# Redesigning an antibody against an IDEAL domain-containing protein

The target is an IDEAL domain-containing protein from Clostridiaceae.

Target sequence: MARKIIKDTKYCQIFSQGKMLDEEYTYCIERIFVKAKDREEIRFSLYKDTVMTPQRYIPRSLDVTEEELIELIKQAIENSVFSKEFIKNLNELLNQKQSKN

Starting antibody Fv, with each chain numbered sequentially: VH: EVQLQESGPSLVKPSQTLSLTCSVTGDSISGGEWSWIRKFPGNKLEYMGYIDFDGETYYHPSLKSRISITRDTSKNQHYLQLSSVTTEDTATYYCANRLLAYWGEGTLVTVSA VL: DIVLTQSPATLSVTPGDSVSLSCRASQSIVIFLHWYQQKSHESPRLLIKYIKRLHSGIPSRFSGSGSGTDFTLSINSVETEDFGMYFCQQTMNKPSTFGGGTKLEIK

The two are predicted to dock like this:
């Protein structure tokens, strides 16, 4: 299946986004292809609507592989970074969404 | 502060196409994501669909064959077209941002012979 | 589609009373429940996101609670400007849906 490219920069190609809009900011989790590394990563990014530039990318983002992200989540749980309520809600969300695709 | 204003005809005949414009003004809002919502007589709200920053659309399944949401980013305007209307499409139509934090004033559209 | 059932349909109160409005979902919507107010001749106004996150500029007498399928909007000491319609909305699944509303009116 030909993969759609949402944005193609010197650094990476962006294939998909989960977005949360809050006022002039758009918070994203993105699937990117990092050209220099020849691999896919997950980007946590921020965009801002400004008078001159809509959806301006705000440096810097966090880019990690899915393996690195799973390790970070495990460490966050083990070190009580996440509240119990957050873990409960995340588990419920995952259960509710797992039924398709 | 963001302001949204709907405009278009208030009376449409059955089988015609309802066409509305949402004009957006204010700071830091160009290129945003925009929704259309309607409120029927009897206070029932329906989320009709949205257009995202990239121009991709989502439509309520019940409207999918009749609805079109488009935009002109140079004019800061977004458009709703709903074809083949019936009296059941009589409602107050609102545009809003995708988060539904900013709403237009609403425009009543009556579908009547 | 996820159905949201709001109750009561109408709630008649005197200013100063404290009230609770119910929204019940046909399936779990986790935290993806939001509340809106619509006064006569006005557009809807966002009150609360994610069950209990008060939107900027909304008075602290409004609060939200609940989880999963059962949610409550509470107004501590109703003021005259609070009369109008209240709607809940879910954004867990597409299509996003609204409850049928609760009318808060003066007794």
């Amino acid at each position: 299946m030909a993969r759609k490219i949402i944005k193609d920069t010197k650094y990476c190609q962006i294939f998909s986004q989960g977005k949360m809009l809050d006022e002039e900011y758009t918070y994203c989790i993105e699937r990117i292809f990092v050209k220099a590394k020849d691999r896919e990563e997950i980007r946590f990014s921020l965009y801002k609507d400004t008078v001159m530039t809509p959806q301006r990318y705000i440096p810097r983002s966090l880019d990690v592989t899915e393996e690195e992200l799973i390790e970070l989540i495990k460490q966050a749980i083990e070190n009580s970074v996440f509240s119990k309520e957050f873990i409960k809600n995340l588990n419920e969300l995952l259960n509710q969404k797992q039924s398709k695709n | 502060e963001v302001q949204l204003q709907e405009s278009g005809p208030s009376l449409v005949k059955p089988s015609q196409t309802l066409s509305l414009t949402c004009s957006v003004t204010g700071d830091s809002i160009s290129g945003g994501e925009w929704s259309w919502i309607r409120k029927f007589p009897g206070n029932k709200l329906e989320y009709m669909g949205y257009i995202d920053f990239d121009g991709e659309t989502y439509y309520h399944p019940s409207l999918k064959s009749r609805i079109s949401i488009t935009r002109d980013t140079s004019k800061n305007q977004h458009y709703l077209q709903l074809s083949s209307v019936t009296t059941e499409d009589t409602a107050t139509y609102y545009c809003a941002n995708r988060l539904l934090a900013y709403w237009g004033e609403g425009t009543l559209v009556t579908v009547s012979a | 589609d996820i159905v949201l059932t709001q109750s009561p349909a109408t709630l008649s109160v005197t200013p100063g009373d404290s009230v609770s409005l119910s929204c019940r979902a046909s399936q779990s919507i986790v935290i993806f429940l939001h509340w809106y107010q619509q006064k006569s001749h006005e557009s809807p106004r966002l009150l609360i996101k994610y069950i209990k996150r008060l939107h900027s500029g909304i008075p602290s007498r409004f609060s939200g609670s609940g989880s999963g399928t059962d949610f409550t909007l509470s107004i501590n000491s109703v003021e005259t400007e609070d009369f109008g319609m209240y709607f809940c909305q879910q954004t867990m699944n597409k299509p996003s849906t609204f409850g049928g509303g609760t009318k808060l009116e003066i007794k």

All structures and effects on binding here are a prediction model's plausible estimates, not measurements.

## The light chain and the target helix

The first design combines light F32L and light Y50W. Light F32 rests against target L93, while light Y50 grazes target M20. Predicted affinity is about the same, so the starting antibody remains the incumbent. The leucine finds no steady partner and the tryptophan settles against M20, so one hydrophobic contact may offset the loss of another.

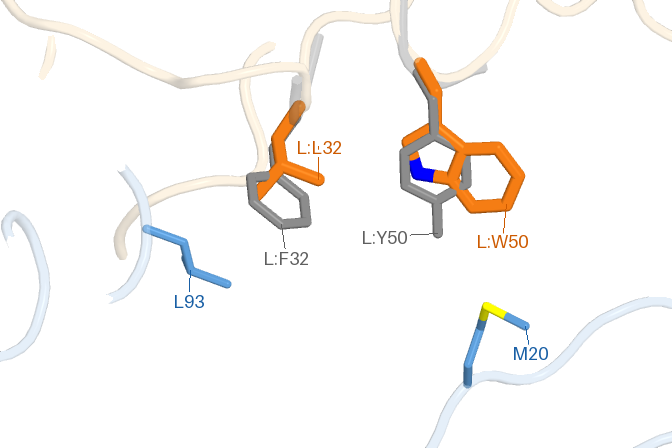
Light Y50W and F32L near target M20 and L93, with old side chains gray, new ones orange and target residues blue. Throughout, dashed lines are the polar contacts of just the one model drawn; only those that persist from model to model count as bonds in the text.

Next come heavy G32S and light V30I. The glycine skims target D49, and the valine lies against the target helix at N89 and E92. The pair is predicted to improve binding and becomes the incumbent. The serine hydrogen-bonds to D49, and the longer isoleucine also reaches target L93. Either could explain the gain, as could a new salt bridge from heavy D52 to target K19.

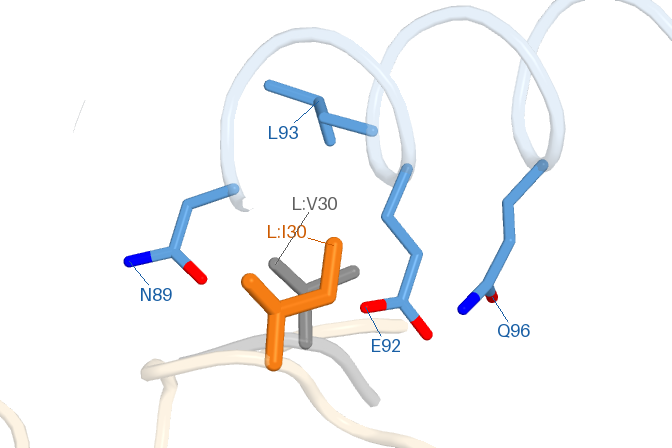
Light V30I beside target N89, E92, L93 and Q96.

## The target strand and neighboring loops

Heavy E33 forms a salt bridge with target K19 and contacts target L21. Heavy E33Y is tried with light Y50T, at the position grazing target M20. The modelled interface is about as good as before, and the incumbent stays. The tyrosine hydrogen-bonds to K19 and lies against both K19 and L21, while the threonine has no steady contact. Heavy D54 gains a salt bridge to K19, perhaps helping to compensate for the missing glutamate.

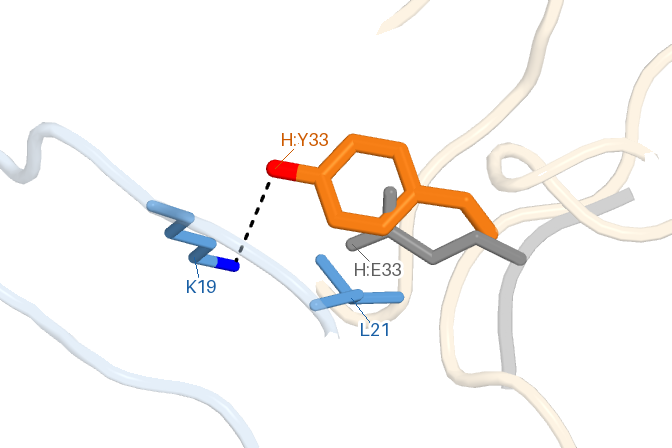
Heavy E33Y with target K19 and L21.

Heavy G31E replaces a glycine that brushes target D49, and light N93G replaces an asparagine hydrogen-bonded to target K97. Together they are expected to reduce affinity. The glutamate only skirts target E23 and D49, and the new glycine loses hold of K97. Both the lost bond and an acid placed near other acids are plausible costs.

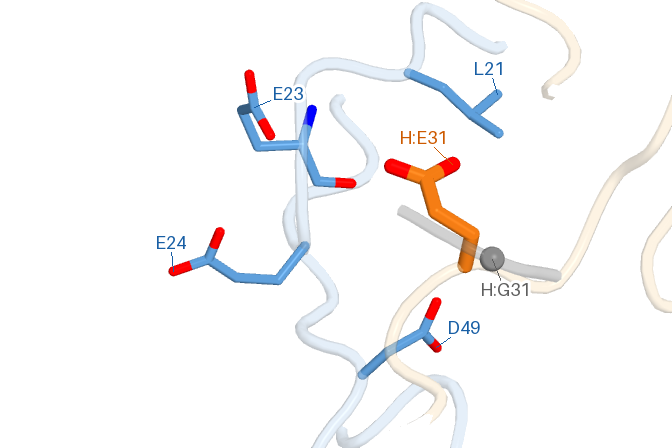
Heavy G31E among target L21, E23, E24 and D49.

In the next design, heavy S28K changes a residue in faint contact with target D49 and T50, while heavy D52E lengthens an acid paired with target K19. Predicted affinity is higher, and both replacements are carried forward. The glutamate keeps the salt bridge, and the lysine merely brushes D49. Better reach or charge complementarity may contribute, but the contacts do not explain the gain.

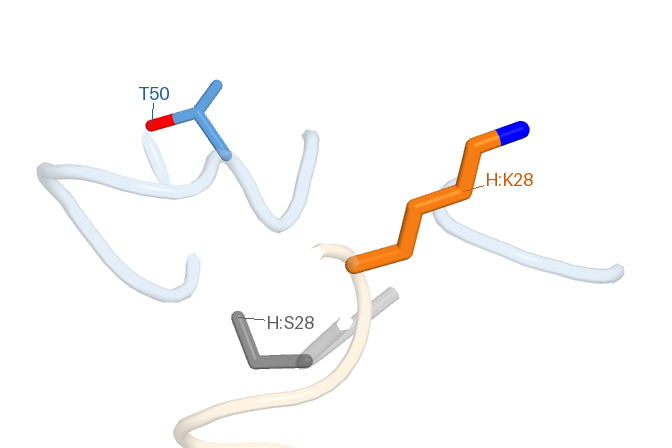
Heavy S28K near target T50.

Heavy S30K and heavy L99F alter a serine at the edge of target D49 and a leucine resting on target L21 and D22. Expected affinity hardly changes, and neither is kept. The lysine only grazes target P54, and the phenylalanine retains L21 but not D22. The larger ring seems to find no additional useful surface.

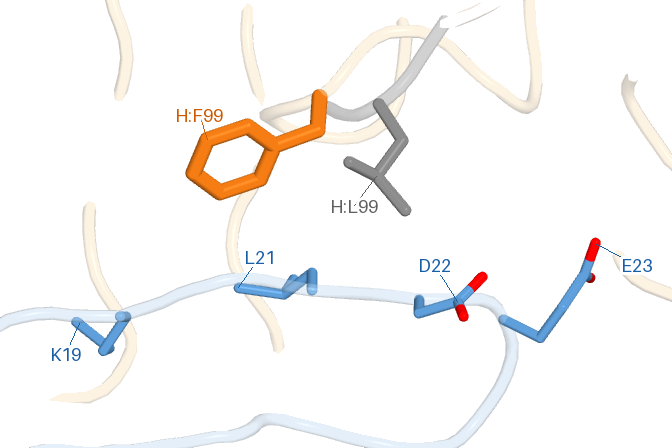
Heavy L99F beside target K19, L21, D22 and E23.

## The third loops of the light and heavy chains

Light M92 lies against target L93 and Q96 and bonds through its backbone to target K97, which also hydrogen-bonds to light N93. With light M92F and light N93T, the modelled interface deteriorates. The phenylalanine keeps the methionine's contacts and also leans on K97, but the threonine loses its hydrogen bond, and light S28 loses a backbone bond to Q96. The extra packing may not repay these polar losses.

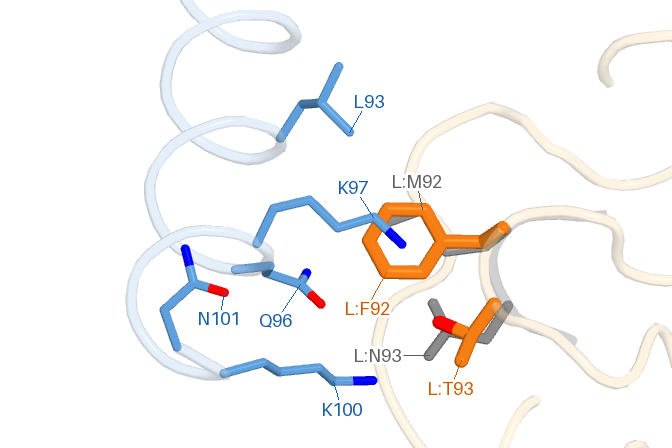
Light M92F and N93T with target L93, Q96, K97, K100 and N101.

Heavy D27G removes an acid that scarcely meets target V51, and heavy L99M replaces the leucine on target L21 and D22. This design is expected to enhance affinity and takes over as incumbent. The glycine has no steady contact and the methionine keeps only L21, so the benefit may be indirect. Heavy S30 now meets target P54, the heavy G31 backbone bonds to target Q55, and heavy F53 trades P54 for target K19. Heavy S32 loses its bond to target D49, but positively charged heavy R98 no longer sits close to K19. Glycine's flexibility may permit this rearrangement, though neither replacement is tested alone.

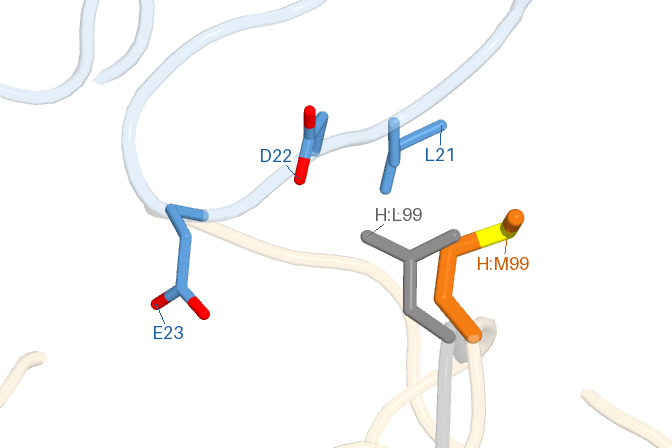
Heavy L99M near target L21, D22 and E23.

## Around target K19, L21 and Q55

Heavy F53 now spans target K19, L21 and Q55, whereas light F32 only skims target L93. Introducing heavy F53Q and light F32Y is predicted to impair binding. The glutamine hydrogen-bonds to Q55 but gives up K19 and L21, and the tyrosine remains marginal. A polar bond is probably a poor exchange for a ring covering leucine and the hydrocarbon stem of lysine.

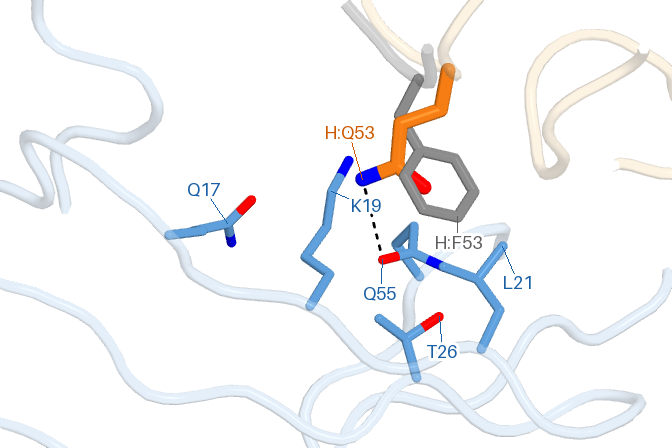
Heavy F53Q among target Q17, K19, L21, T26 and Q55.

Heavy E33V and heavy M99V change residues that both touch target L21, with the glutamate also pairing with target K19. Predicted affinity is lower. Both valines still reach L21, but the salt bridge disappears, as does the contact of heavy S30 with target P54. Hydrophobic contact alone appears insufficient beside the charged lysine.

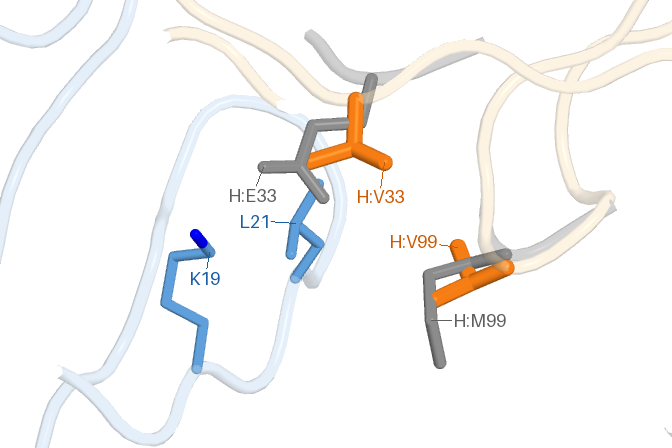
Heavy E33V and M99V with target K19 and L21.

Another design pairs heavy G31P, at the glycine whose backbone bonds to target Q55, with heavy E33Q, at the acid contacting target K19 and L21. The combination is expected to hurt binding. The glutamine keeps L21 but cannot form a salt bridge, and the proline loses the Q55 bond. New contacts from heavy I29 and S32 suggest that the loop shifts, apparently without making up the losses.

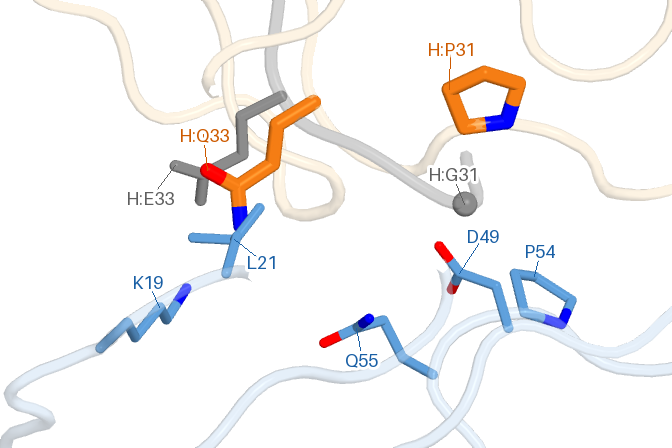
Heavy E33Q and G31P near target K19, L21, D49, P54 and Q55.

## Strand, loop and helix contacts together

Heavy F53E replaces the ring over target K19, L21 and Q55, while light M92S shortens the side chain along target L93, Q96 and K97. The modelled interface deteriorates sharply. The glutamate holds only Q55, and the serine keeps only the backbone bond to K97. Stripping nonpolar contact from both patches at once probably accounts for the size of the drop.

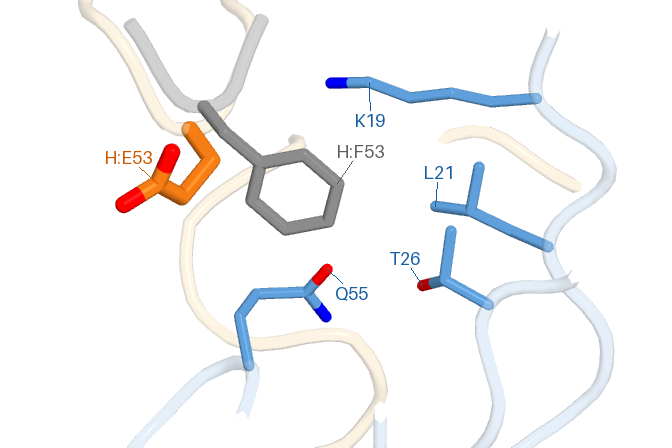
Heavy F53E beside target K19, L21, T26 and Q55.

Heavy F53M changes the same ring, this time with light I30L, where isoleucine meets target N89, E92 and L93. Predicted affinity is much lower. The methionine touches target T26 and Q55 but leaves K19 and L21, and the leucine loses N89. Heavy R98 also returns close to the like charge of K19. Both replacements remain hydrophobic, which suggests that shape matters too.

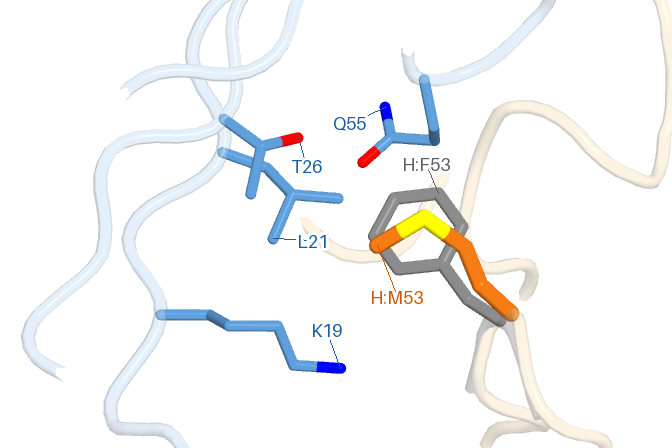
Heavy F53M with target K19, L21, T26 and Q55.

Heavy S30V alters the serine against target P54, and light M92S again replaces the methionine along target L93, Q96 and K97. These changes are expected to reduce affinity. The new serine scarcely reaches Q96 and K97, while the valine drifts toward target E23 and E24. Heavy K28 gains a salt bridge to E23, but heavy G31 loses target Q55 and heavy F53 loses target K19 and L21. The cost may therefore arise on either chain.

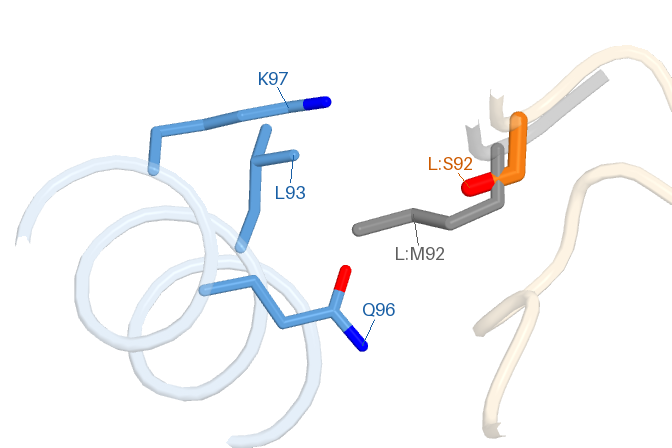
Light M92S beside target L93, Q96 and K97.

Heavy E33P and heavy F53L replace the acid and the ring that share target K19 and L21. The design is predicted to impair binding. The proline retains only L21 and the leucine only target Q55. The likely reason is that K19 loses both a charge partner and its aromatic cover.

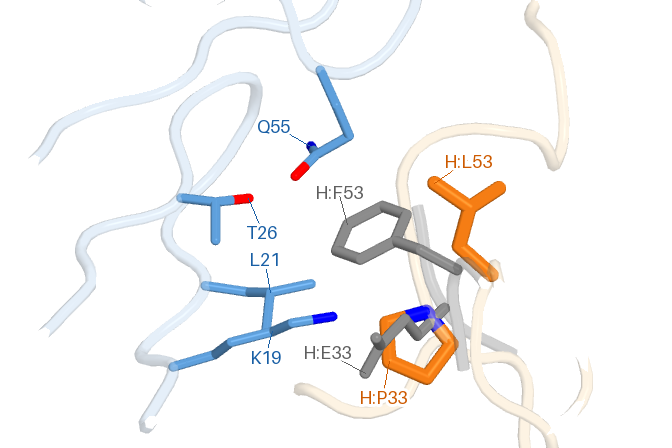
Heavy F53L and E33P among target K19, L21, T26 and Q55.

Heavy G31 bonds through its backbone to target Q55, and light R53 forms a salt bridge with target D22. With heavy G31W and light R53E, predicted affinity is lower. The tryptophan lies against target D49 and P54 but forfeits the Q55 bond, and the glutamate has no steady partner. Reversing the charge opposite D22 is a plausible penalty, as is the renewed approach of heavy R98 to target K19.

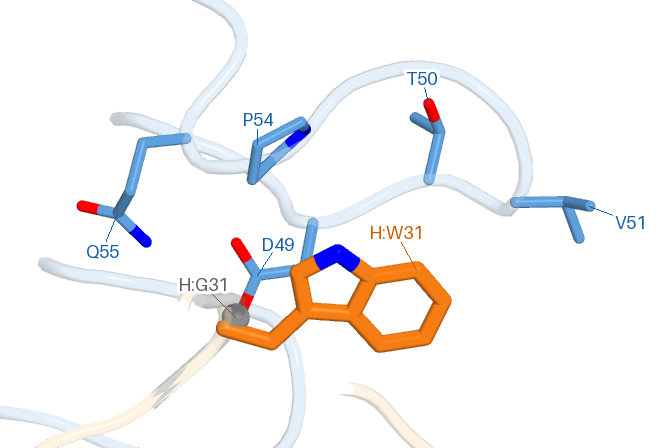
Heavy G31W near target D49, T50, V51, P54 and Q55.

Heavy E33Q neutralizes the acid on target K19 and L21, while light I30V shortens the isoleucine on target N89, E92 and L93. This pair is expected to hurt binding severely. The glutamine keeps only L21, whereas the valine keeps the same helix partners. Heavy S30, G31 and F53 also lose target P54, Q55 and K19, respectively. The missing salt bridge and loosened heavy loops are the likelier cause, although a cost from the smaller valine cannot be excluded.

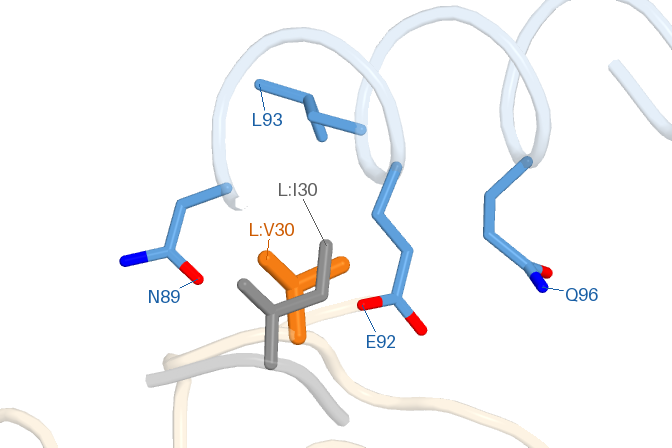
Light I30V with target N89, E92, L93 and Q96.

## The whole interface

The best design is the incumbent carrying heavy D27G, S28K, G32S, D52E and L99M together with light V30I. Its predicted affinity is much higher than that of the starting antibody, and its interface is modelled with confidence.

Final design: VH: EVQLQESGPSLVKPSQTLSLTCSVTGGKISGSEWSWIRKFPGNKLEYMGYIEFDGETYYHPSLKSRISITRDTSKNQHYLQLSSVTTEDTATYYCANRMLAYWGEGTLVTVSA VL: DIVLTQSPATLSVTPGDSVSLSCRASQSIIIFLHWYQQKSHESPRLLIKYIKRLHSGIPSRFSGSGSGTDFTLSINSVETEDFGMYFCQQTMNKPSTFGGGTKLEIK

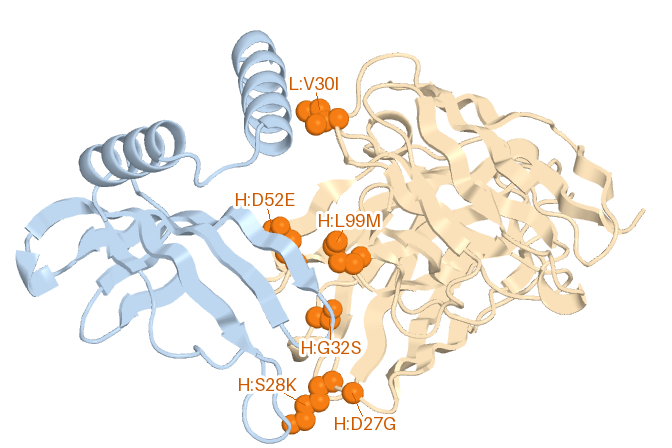
The final complex, with the target pale blue, the binder pale orange and side chains that differ from the start shown as orange spheres.

Because replacements come in pairs, preferences at single positions are inferences. Around target K19 and L21, the predictions favor acids beside nonpolar cover: glutamates at heavy 33 and 52, phenylalanine at heavy 53 and methionine at heavy 99. Tyrosine appears tolerable at heavy 33, where it still bonds to K19. Small residues suit the first heavy loop, with glycine at 27, serine at 30 against target P54, and glycine at 31 bonding to target Q55.

Along the target helix, the predictions favor isoleucine at light 30 and methionine at light 92, flanked by hydrogen bonds from light S28 and N93. At the rim, heavy D54 and E56 pair with target K4, light R53 pairs with target D22, and heavy Y102 bonds to target E23.

They disfavor designs that leave heavy 33 without a polar link to K19, remove the ring at heavy 53, enlarge heavy G31, shorten light M92 to serine, break the light N93 hydrogen bond or reverse the charge of light R53.